# Designing a nanobody against a DUF6389 family protein

The target is a DUF6389 family protein from Microbacteriaceae.

Target sequence: MDHTEYQSAVLTVLDGATTASSACVAAIHRATVNAGADVLIEVFVDQDVEGPFSVWVRFEGDHAVALDRELGDERELFSVIWGEEGWEPPVPPRPAGWSRQRLTEAIVAAVAAWVGPLIPAGTPAVHWEVAPHDGIVDGIAVGPVTA

Starting nanobody, numbered sequentially along the chain: EVQLVESGGGLVQAGDSLRLSCTASGRTLSDLRVAWFRQAPGKEREFVSVIMEVLGITDYADSVRGRFSISADSAKNTVYLQMNSLKPEDTAVYYCAVGSLFSSRGRRIPSQYSHWGQGTQVTVSS

Co-folded model of the target and the binder:
């Protein structure tokens, strides 16, 4: 499976979560506009080569700790559960020969492509970024940024 | 490979307190979802509490909320369960378990945890 095919497969899985995640993103947007906190969309990628991942929001800046605590589980944008037939939703496994860095880069890119359109239009003076939890690749700015 | 060792169980009277410990080797607990489950004789394993320290999240079963408190000491790679106001129905073997943060939705479900300790017995007499 090539890079483009893998990213599209991950994006298809994320699209299945769009309705629930849009409500969460809207709540996060409202909280960050009120507090002026930056938004880090953290991607937790499986370190044991299975290919699952989760997506959580963390706030940065003044009031970040309080916002994280207040929103709690509302910060979860995507996760999986292990069912009888495997992961639910069925996240594509890591392609053969891919390093963890390459896998993480593809997942972060897919998450950025997915979440960007969900962020409400407007002019908040805050920054949104999708990045891996462990920093193995650079983050991607998302939302109403023109650069 | 992660290995988990529970300790702190024992025989106590109703109303007493105990503190359970779960110490890990092989992985850093702060990077994992760490939970306590318990199992009374003839019953299924039951969720007690979970901590996901890096996410700032704790959760409790309704039956223990307000009485039990979960916490972590990253320097010792140890998670604690403080159990106050113990009742006879708290009698069980208590297990520490770990799972990955990517599977956070199943935090209360035993099948979503990949590694388990041997368990520590807590007995609460009337």
């Amino acid at each position: 499976m090539d890079h483009t095919e893998y990213q599209s497969a991950v994006l298809t899985v994320l699209d299945g979560a769009t309705t629930a995640s849009s409500a969460c993103v809207a709540a996060i947007h409202r909280a960050t506009v009120n507090a002026g906190a930056d938004v880090l969309i953290e991607v937790f990628v499986d370190q044991d080569v299975e290919g699952p991942f989760s997506v959580w929001v963390r706030f940065e800046g003044d009031h970040a700790v309080a916002l994280d605590r207040e929103l709690g589980d509302e910060r979860e944008l995507f996760s999986v559960i292990w069912g009888e037939e495997g992961w639910e939703p069925p996240v594509p496994p890591r392609p053969a020969g891919w390093s963890r860095q390459r896998l993480t880069e593809a997942i972060v890119a897919a998450v950025a492509a997915w979440v960007g359109p969900l962020i409400p239009a407007g002019t908040p003076a805050v920054h949104w970024e999708v990045a891996p939890h462990d920093g193995i690749v650079d983050g991607i700015a998302v939302g109403p940024v023109t650069a | 490979e992660v290995q988990l060792v529970e300790s702190g169980g024992g025989l106590v009277q109703a109303g007493d307190s105990l503190r359970l410990s779960c110490t890990a080797s092989g992985r850093t607990l702060s990077d994992l979802r760490v939970a306590w489950f318990r199992q009374a004789p003839g019953k299924e394993r039951e969720f007690v509490s979970v901590i996901m320290e890096v996410l700032g999240i704790t959760d409790y079963a309704d039956s223990v909320r307000g009485r039990f408190s979960i916490s972590a000491d990253s320097a010792k790679n140890t998670v604690y369960l403080q159990m106050n106001s113990l009742k006879p129905e708290d009698t069980a073997v208590y297990y520490c378990a770990v799972g990955s943060l990517f599977s956070s939705r199943g935090r209360r479900i035993p099948s979503q945890y990949s590694h388990w300790g041997q368990g520590t017995q807590v007995t609460v007499s009337s």

All structures and binding effects described here are computed, not measured.

## Variant 1: R27I

Arg27, in the nanobody's CDR1, only grazes target Gln47 and Asp48. Should R27I be made, recognition of the target is predicted to improve, so this variant becomes the working design. Ile27 makes no steady contact with the target, and the contacts do not explain the gain.

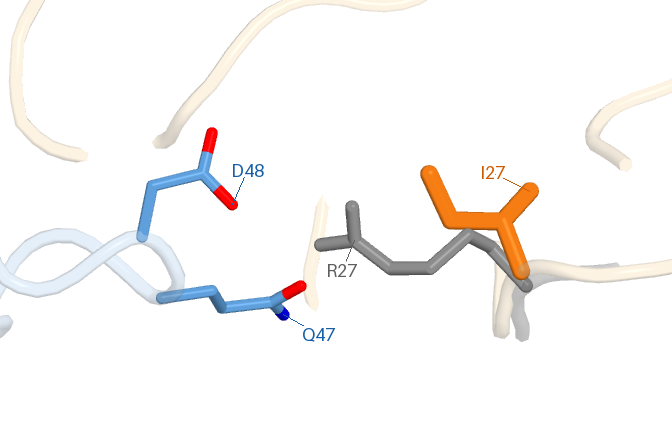
R27I near target Gln47 and Asp48, with the old side chain gray, the new one orange and target residues blue. Only one of the repeated predictions is pictured each time, with dashes for its possible hydrogen bonds; the description keeps to bonds found in a majority of the models.

## Variant 2: L101T and R107Y

In CDR3, Leu101 rests against target Phe44 and makes a backbone hydrogen bond to Ser54, while Arg107 forms a salt bridge with target Asp73. Think of this pair as neutral for predicted binding; the working design stays. Thr101 lies against target Pro52, Val80 and Trp87, and Tyr107 has no stable partner. Either the salt bridge contributes little or the new packing offsets its loss.

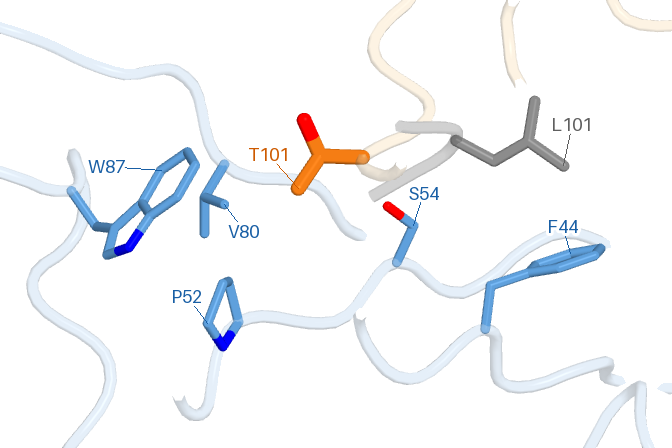
L101T with target Phe44, Pro52, Ser54, Val80 and Trp87.

## Variant 3: F102P and S114A

CDR3's Phe102 fills a pocket lined by target Asp46, Pro52, Phe53, Val80 and Trp87, and bonds backbone to backbone with Val80. Ser114 has no steady contact. Together the mutations improve predicted affinity, and both are carried forward.

Pro102 sits against target Phe44, with backbone hydrogen bonds to Ser54 and Trp56, while Ala114 stays off the interface. Binder Met52, Leu101 and Ser103 gain contacts with target Trp56, Val45 and Glu76, respectively, and binder Val54 leaves target His133. Proline restricts the backbone and may favor this arrangement, although neither mutation is tested alone.

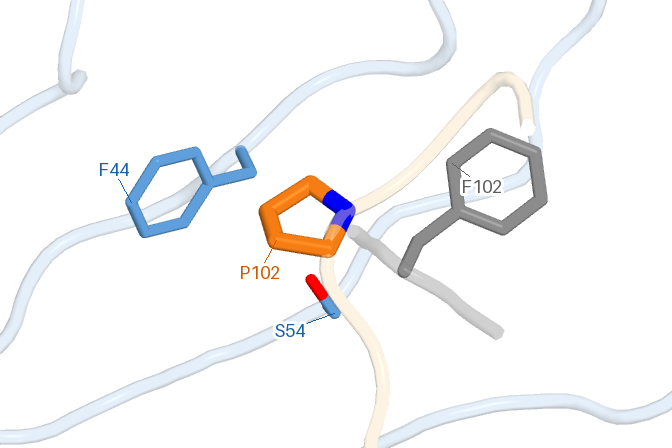
F102P with target Phe44 and Ser54, the old binder overlaid on the new pose.

## Variant 4: I57L and P102T

Ile57, in CDR2, leans on target Trp56, and Pro102 engages target Phe44, Ser54 and Trp56. When I57L and P102T are introduced, the modelled complex is far weaker, and neither is kept.

The pose shifts. Leu57 touches target Trp56 and Gly72, while Thr102 moves to target Asp46, Pro52, Phe53 and Val80, much like the original phenylalanine. The new contacts of binder Met52 and Leu101 disappear, as does a bond from binder Asp31 to target His133. Losing proline's constraint is a plausible cause, but I57L may contribute.

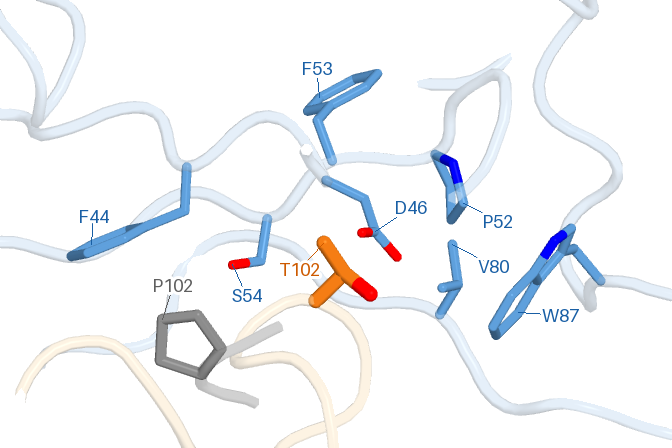
P102T with target Phe44, Asp46, Pro52, Phe53, Ser54, Val80 and Trp87, the old binder overlaid on the new pose.

## Variant 5: I27R

Ile27 now just brushes target Gln47, and I27R restores the starting residue. In predicted binding this variant roughly matches the working design, which retains isoleucine. Arg27 lies against target Gln47 and forms a salt bridge with Asp48, to no net benefit. The earlier advantage of isoleucine may therefore depend on the rest of the sequence.

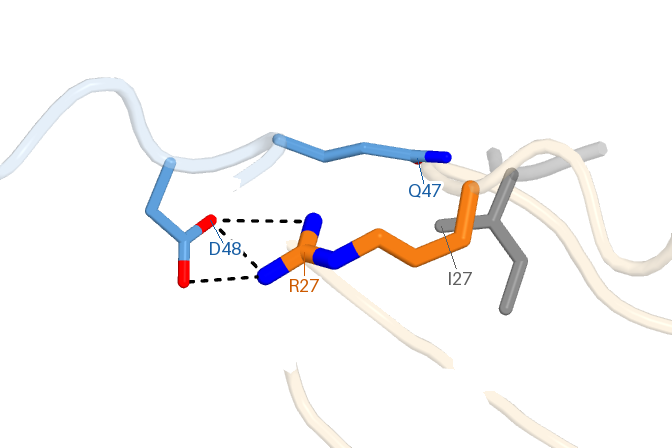
I27R with target Gln47 and Asp48.

## Variant 6: D31E

Asp31, in CDR1, both touches and hydrogen-bonds to target His133. Should D31E be made, recognition is expected to continue essentially unaltered, so aspartate stays. Glu31 keeps both interactions, suggesting that the site has room for an acid longer by a methylene group.

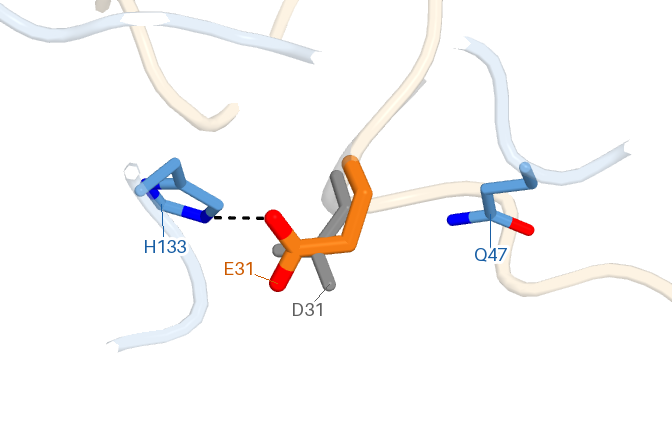
D31E with target Gln47 and His133.

## Variant 7: L101F and R105K

Leu101 lies along target Phe44, Val45, Asp46, Pro52 and Phe53. Further along CDR3, Arg105 touches target Ser79 and Ile81 and bonds to the backbone of Ser79 and Glu88. Think of L101F with R105K as a predicted upgrade to binding; both enter the working design.

Phe101 contacts target Asp46, Pro52, Phe53, Ser54, Val80 and Trp87, reoccupying the pocket that first held binder Phe102. Lys105 touches only target Ser79. Binder Ser103 gains a hydrogen bond to that serine, and Ile27 settles against target Gln47. A large ring suits this mostly nonpolar pocket and may explain the gain, though the pair alone cannot establish that.

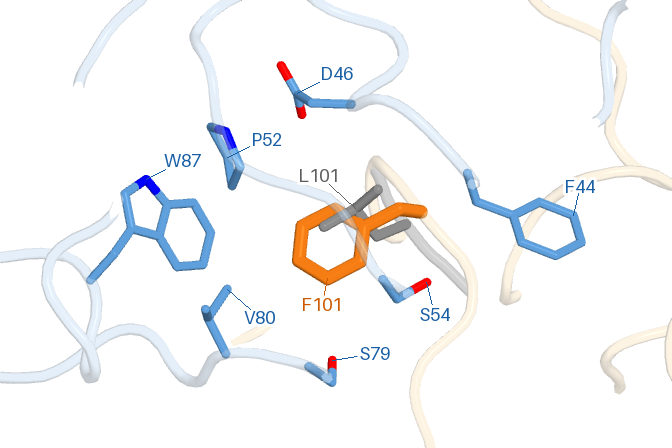
L101F with target Phe44, Asp46, Pro52, Ser54, Ser79, Val80 and Trp87.

## Variant 8: D31E

In the updated working design, Asp31 still touches and bonds to target His133. Here D31E leaves predicted affinity about as it is and is not adopted. Glu31 keeps the contact but loses the hydrogen bond, which suggests that this bond matters little.

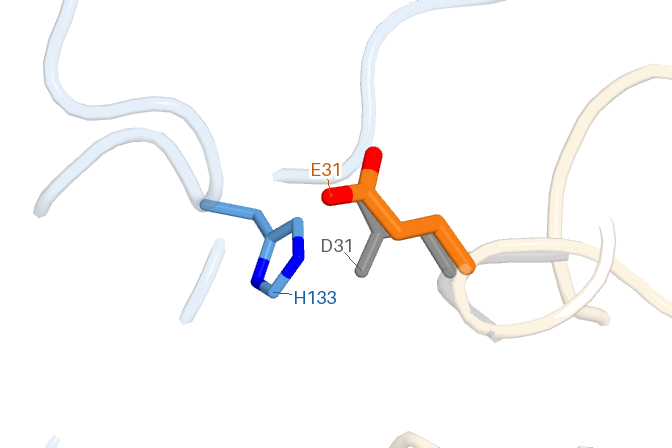
D31E with target His133.

## Variant 9: S103T and R107P

Ser103 hydrogen-bonds to target Glu76 and Ser79, and Arg107 pairs with target Asp73. When S103T and R107P are introduced, the predicted complex is much weaker, and both are discarded.

The pose shifts: Thr103 rests on target Trp82, Pro107 has no lasting contact, and binder Val54 leaves target Phe44. Variant 2 tolerated losing the salt bridge, so a likelier cause is that threonine's branching or proline's rigid backbone disturbs CDR3.

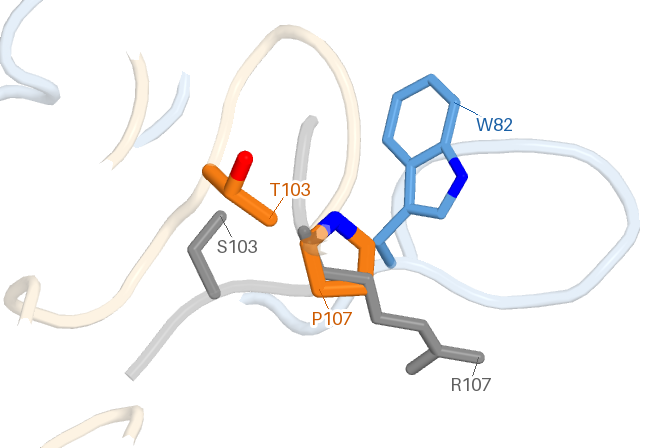
S103T and R107P with target Trp82, the old binder overlaid on the new pose.

## Variant 10: V54G and P102T

CDR2's Val54 and CDR3's Pro102 both touch target Phe44, and Pro102 makes backbone bonds to target Ser54 and Trp56. With V54G and P102T, the variant falls far below the working design in predicted binding and is set aside.

Gly54 only skims target Arg58, whereas Thr102 keeps proline's contacts. Binder Leu55 reaches target Phe44, but binder Met52 and Ile57 lose target Trp56 and Asp73, respectively. Glycine removes a nonpolar side chain, and both mutations add flexibility; either effect could be costly.

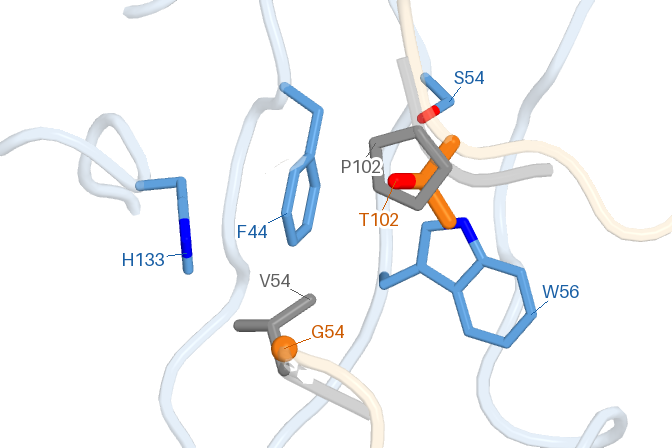
P102T and V54G with target Phe44, Ser54, Trp56 and His133.

## Variant 11: Q112N

Gln112, in CDR3, lies against target Ile81 and Trp82 and bonds to the Trp82 backbone. Should Q112N be made, predicted recognition stays about the same, and glutamine remains. The shorter Asn112 loses Ile81 but keeps both interactions with Trp82, which may be sufficient. Binder Ser103 also loses its bond to target Glu76 without evident cost.

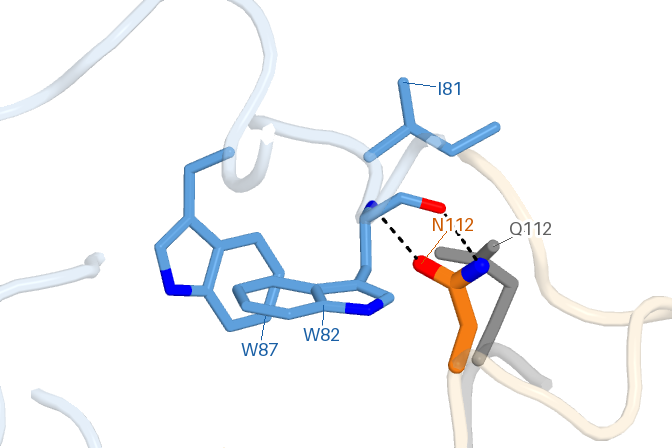
Q112N with target Ile81, Trp82 and Trp87.

## Variant 12: P102L and S103N

Pro102 sits on target Phe44 and bonds to Ser54 and Trp56, while Ser103 bonds to target Glu76 and Ser79. Think of P102L with S103N as a large downgrade to predicted binding; neither is retained.

Leu102 preserves proline's contacts, but Asn103 bonds to the backbone of target Val80 instead of serine's partners. Binder Ile27 and Ile57 lose target Gln47 and Asp73, respectively. Loop shape may depend on proline's rigidity, serine's small size or both, as the paired mutations cannot separate them.

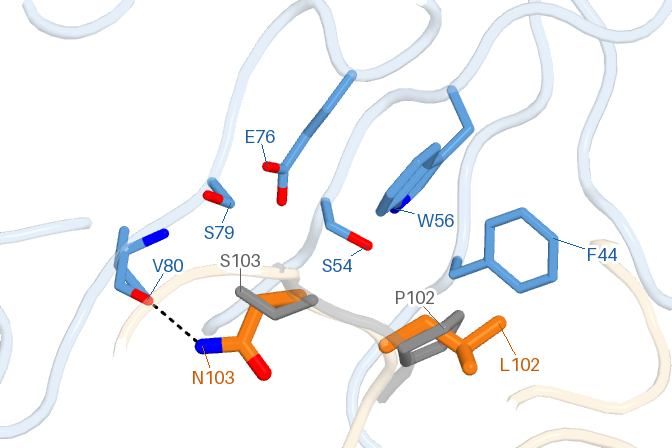
P102L and S103N with target Phe44, Ser54, Trp56, Glu76, Ser79 and Val80.

## Variant 13: S100K and F101P

Ser100, in CDR3, hydrogen-bonds to target Asp46 and Asp48 and pairs backbone to backbone with Gln47. Beside it, Phe101 fills the pocket. S100K with F101P weakens predicted affinity, so the working design stands.

Lys100 forms salt bridges with both aspartates but loses the backbone bond. Pro101 touches target Phe44, Pro52, Phe53 and Ser54 without reaching Val80 or Trp87. The added charge pairing apparently cannot compensate for an emptier pocket, the lost bond or both.

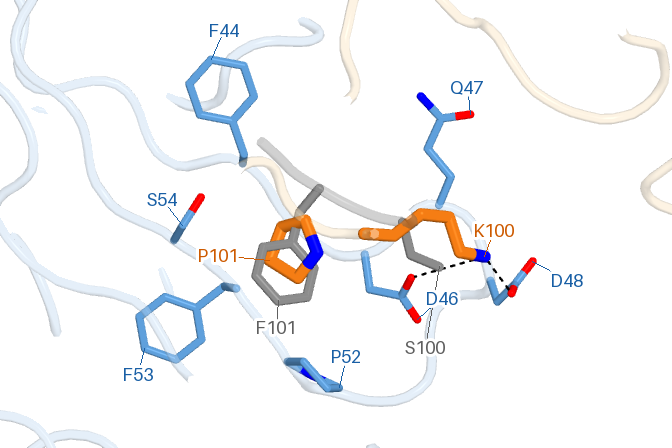
F101P and S100K with target Phe44, Asp46, Gln47, Asp48, Pro52, Phe53 and Ser54.

## Variant 14: L55F

Leu55, in CDR2, rests on target Trp56 and makes a backbone bond to Arg75. When L55F is introduced, the modelled complex is about as tight, and leucine stays. Phe55 keeps those interactions and adds target Phe44 and Arg58. However, binder Ser104 trades contacts with target Trp56 and Glu76 for a bond to Asp73, so gains and losses may cancel.

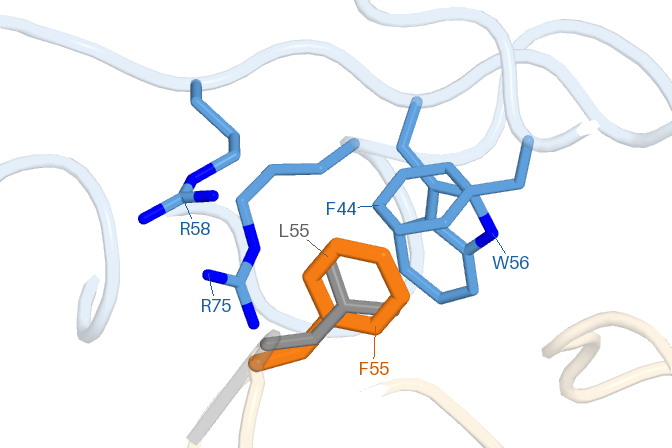
L55F with target Phe44, Trp56, Arg58 and Arg75.

## Variant 15: L32D and L55F

Leu32, in CDR1, has only slight contact with target Gln47, while Leu55 engages target Trp56 and Arg75. With L32D and L55F, predicted binding is level with the working design, which is unchanged. Asp32 remains marginal, probably explaining why its charge is tolerated. Phe55 keeps leucine's partners and adds target Phe44, and binder Ser104 makes the same trade as before.

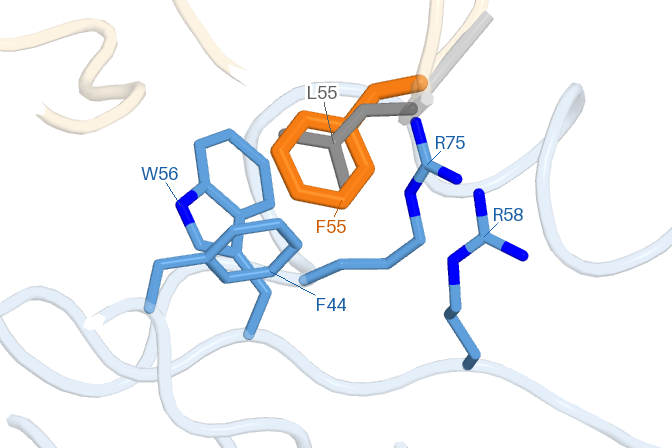
L55F with target Phe44, Trp56, Arg58 and Arg75.

## Variant 16: M52Q

Met52, in CDR2, lies against target Trp56. Should M52Q be made, recognition is predicted to remain much the same, so methionine stays. The more polar Gln52 hardly reaches the tryptophan. That contact seems dispensable, perhaps because binder Leu55 and Ile57 also cover the ring.

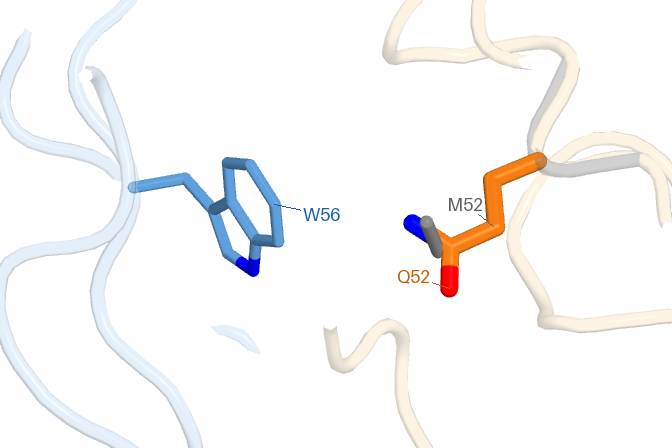
M52Q with target Trp56.

## Variant 17: K105V and S111T

In CDR3, Lys105 touches target Ser79, and Ser111 grazes target Trp82. Think of K105V with S111T as neutral for expected binding; neither is adopted. Val105 contacts target Ser79 and Ile81, while Thr111 remains peripheral. Position 105 appears not to need a positive charge.

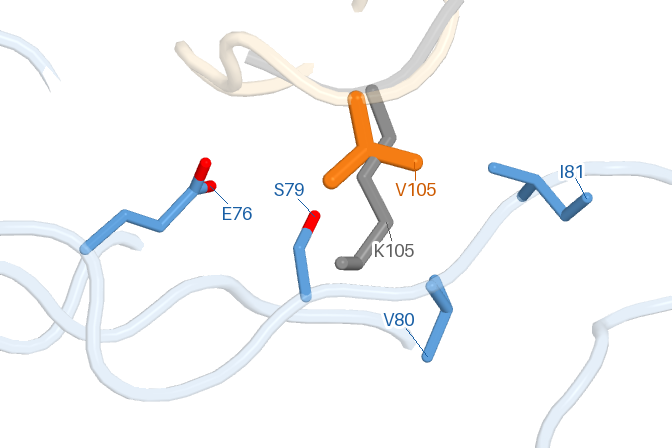
K105V with target Glu76, Ser79, Val80 and Ile81.

## Variant 18: K105R

Lys105 rests against target Ser79, and K105R restores the starting residue. The mutation leaves predicted affinity essentially as it is, and lysine stays. Arg105 keeps the contact and adds a bond to the Ser79 backbone. Since reversing R105K costs nothing evident, L101F is the likely source of the gain in variant 7.

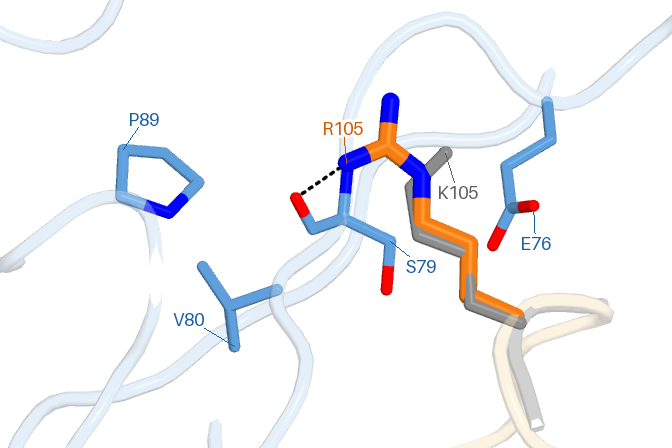
K105R with target Glu76, Ser79, Val80 and Pro89.

## The final design

The best design overall is variant 7, which carries R27I, L101F, F102P, R105K and S114A. It is predicted to bind far better than the starting nanobody, and its interface is modelled with confidence.

Final sequence: EVQLVESGGGLVQAGDSLRLSCTASGITLSDLRVAWFRQAPGKEREFVSVIMEVLGITDYADSVRGRFSISADSAKNTVYLQMNSLKPEDTAVYYCAVGSFPSSKGRRIPSQYAHWGQGTQVTVSS

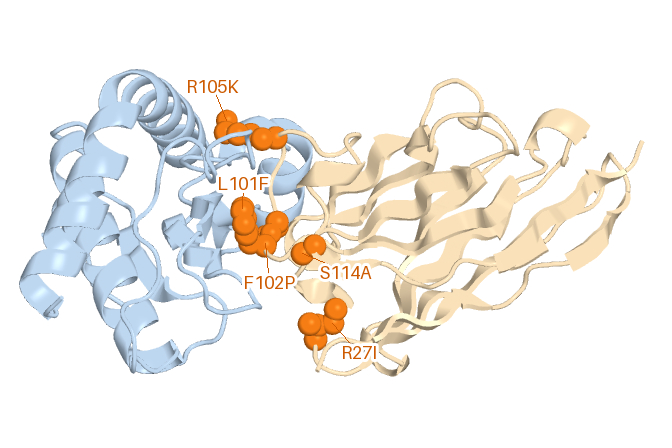
The whole final complex, with the target pale blue, the binder pale orange and side chains that differ from the start as orange spheres.

## What this target wants from a binder

The predictions favor an interface centered on CDR3 positions 100 to 103. Position 101 suits an aromatic ring that fills the pocket formed by target Pro52, Phe53, Val80 and Trp87. Proline is favored at 102, over target Phe44. On either side, small serines bond to the target: Ser100 to the loop from Asp46 to Asp48, and Ser103 to Glu76 and Ser79.

In CDR2, the favored design places nonpolar side chains at 54, 55 and 57 against target Phe44 and Trp56, with leucine or phenylalanine serving at 55. An amide at 112 bonds to the backbone of target Trp82. Binder positions 31, 32, 52, 105 and 111 tolerate the mutations tried, and extra salt bridges bring no evident reward.

The predictions argue against replacing Pro102 or Ser103, putting glycine at 54, or putting proline at 101 or 107. Each of these appears only alongside another mutation, so the individual costs remain uncertain.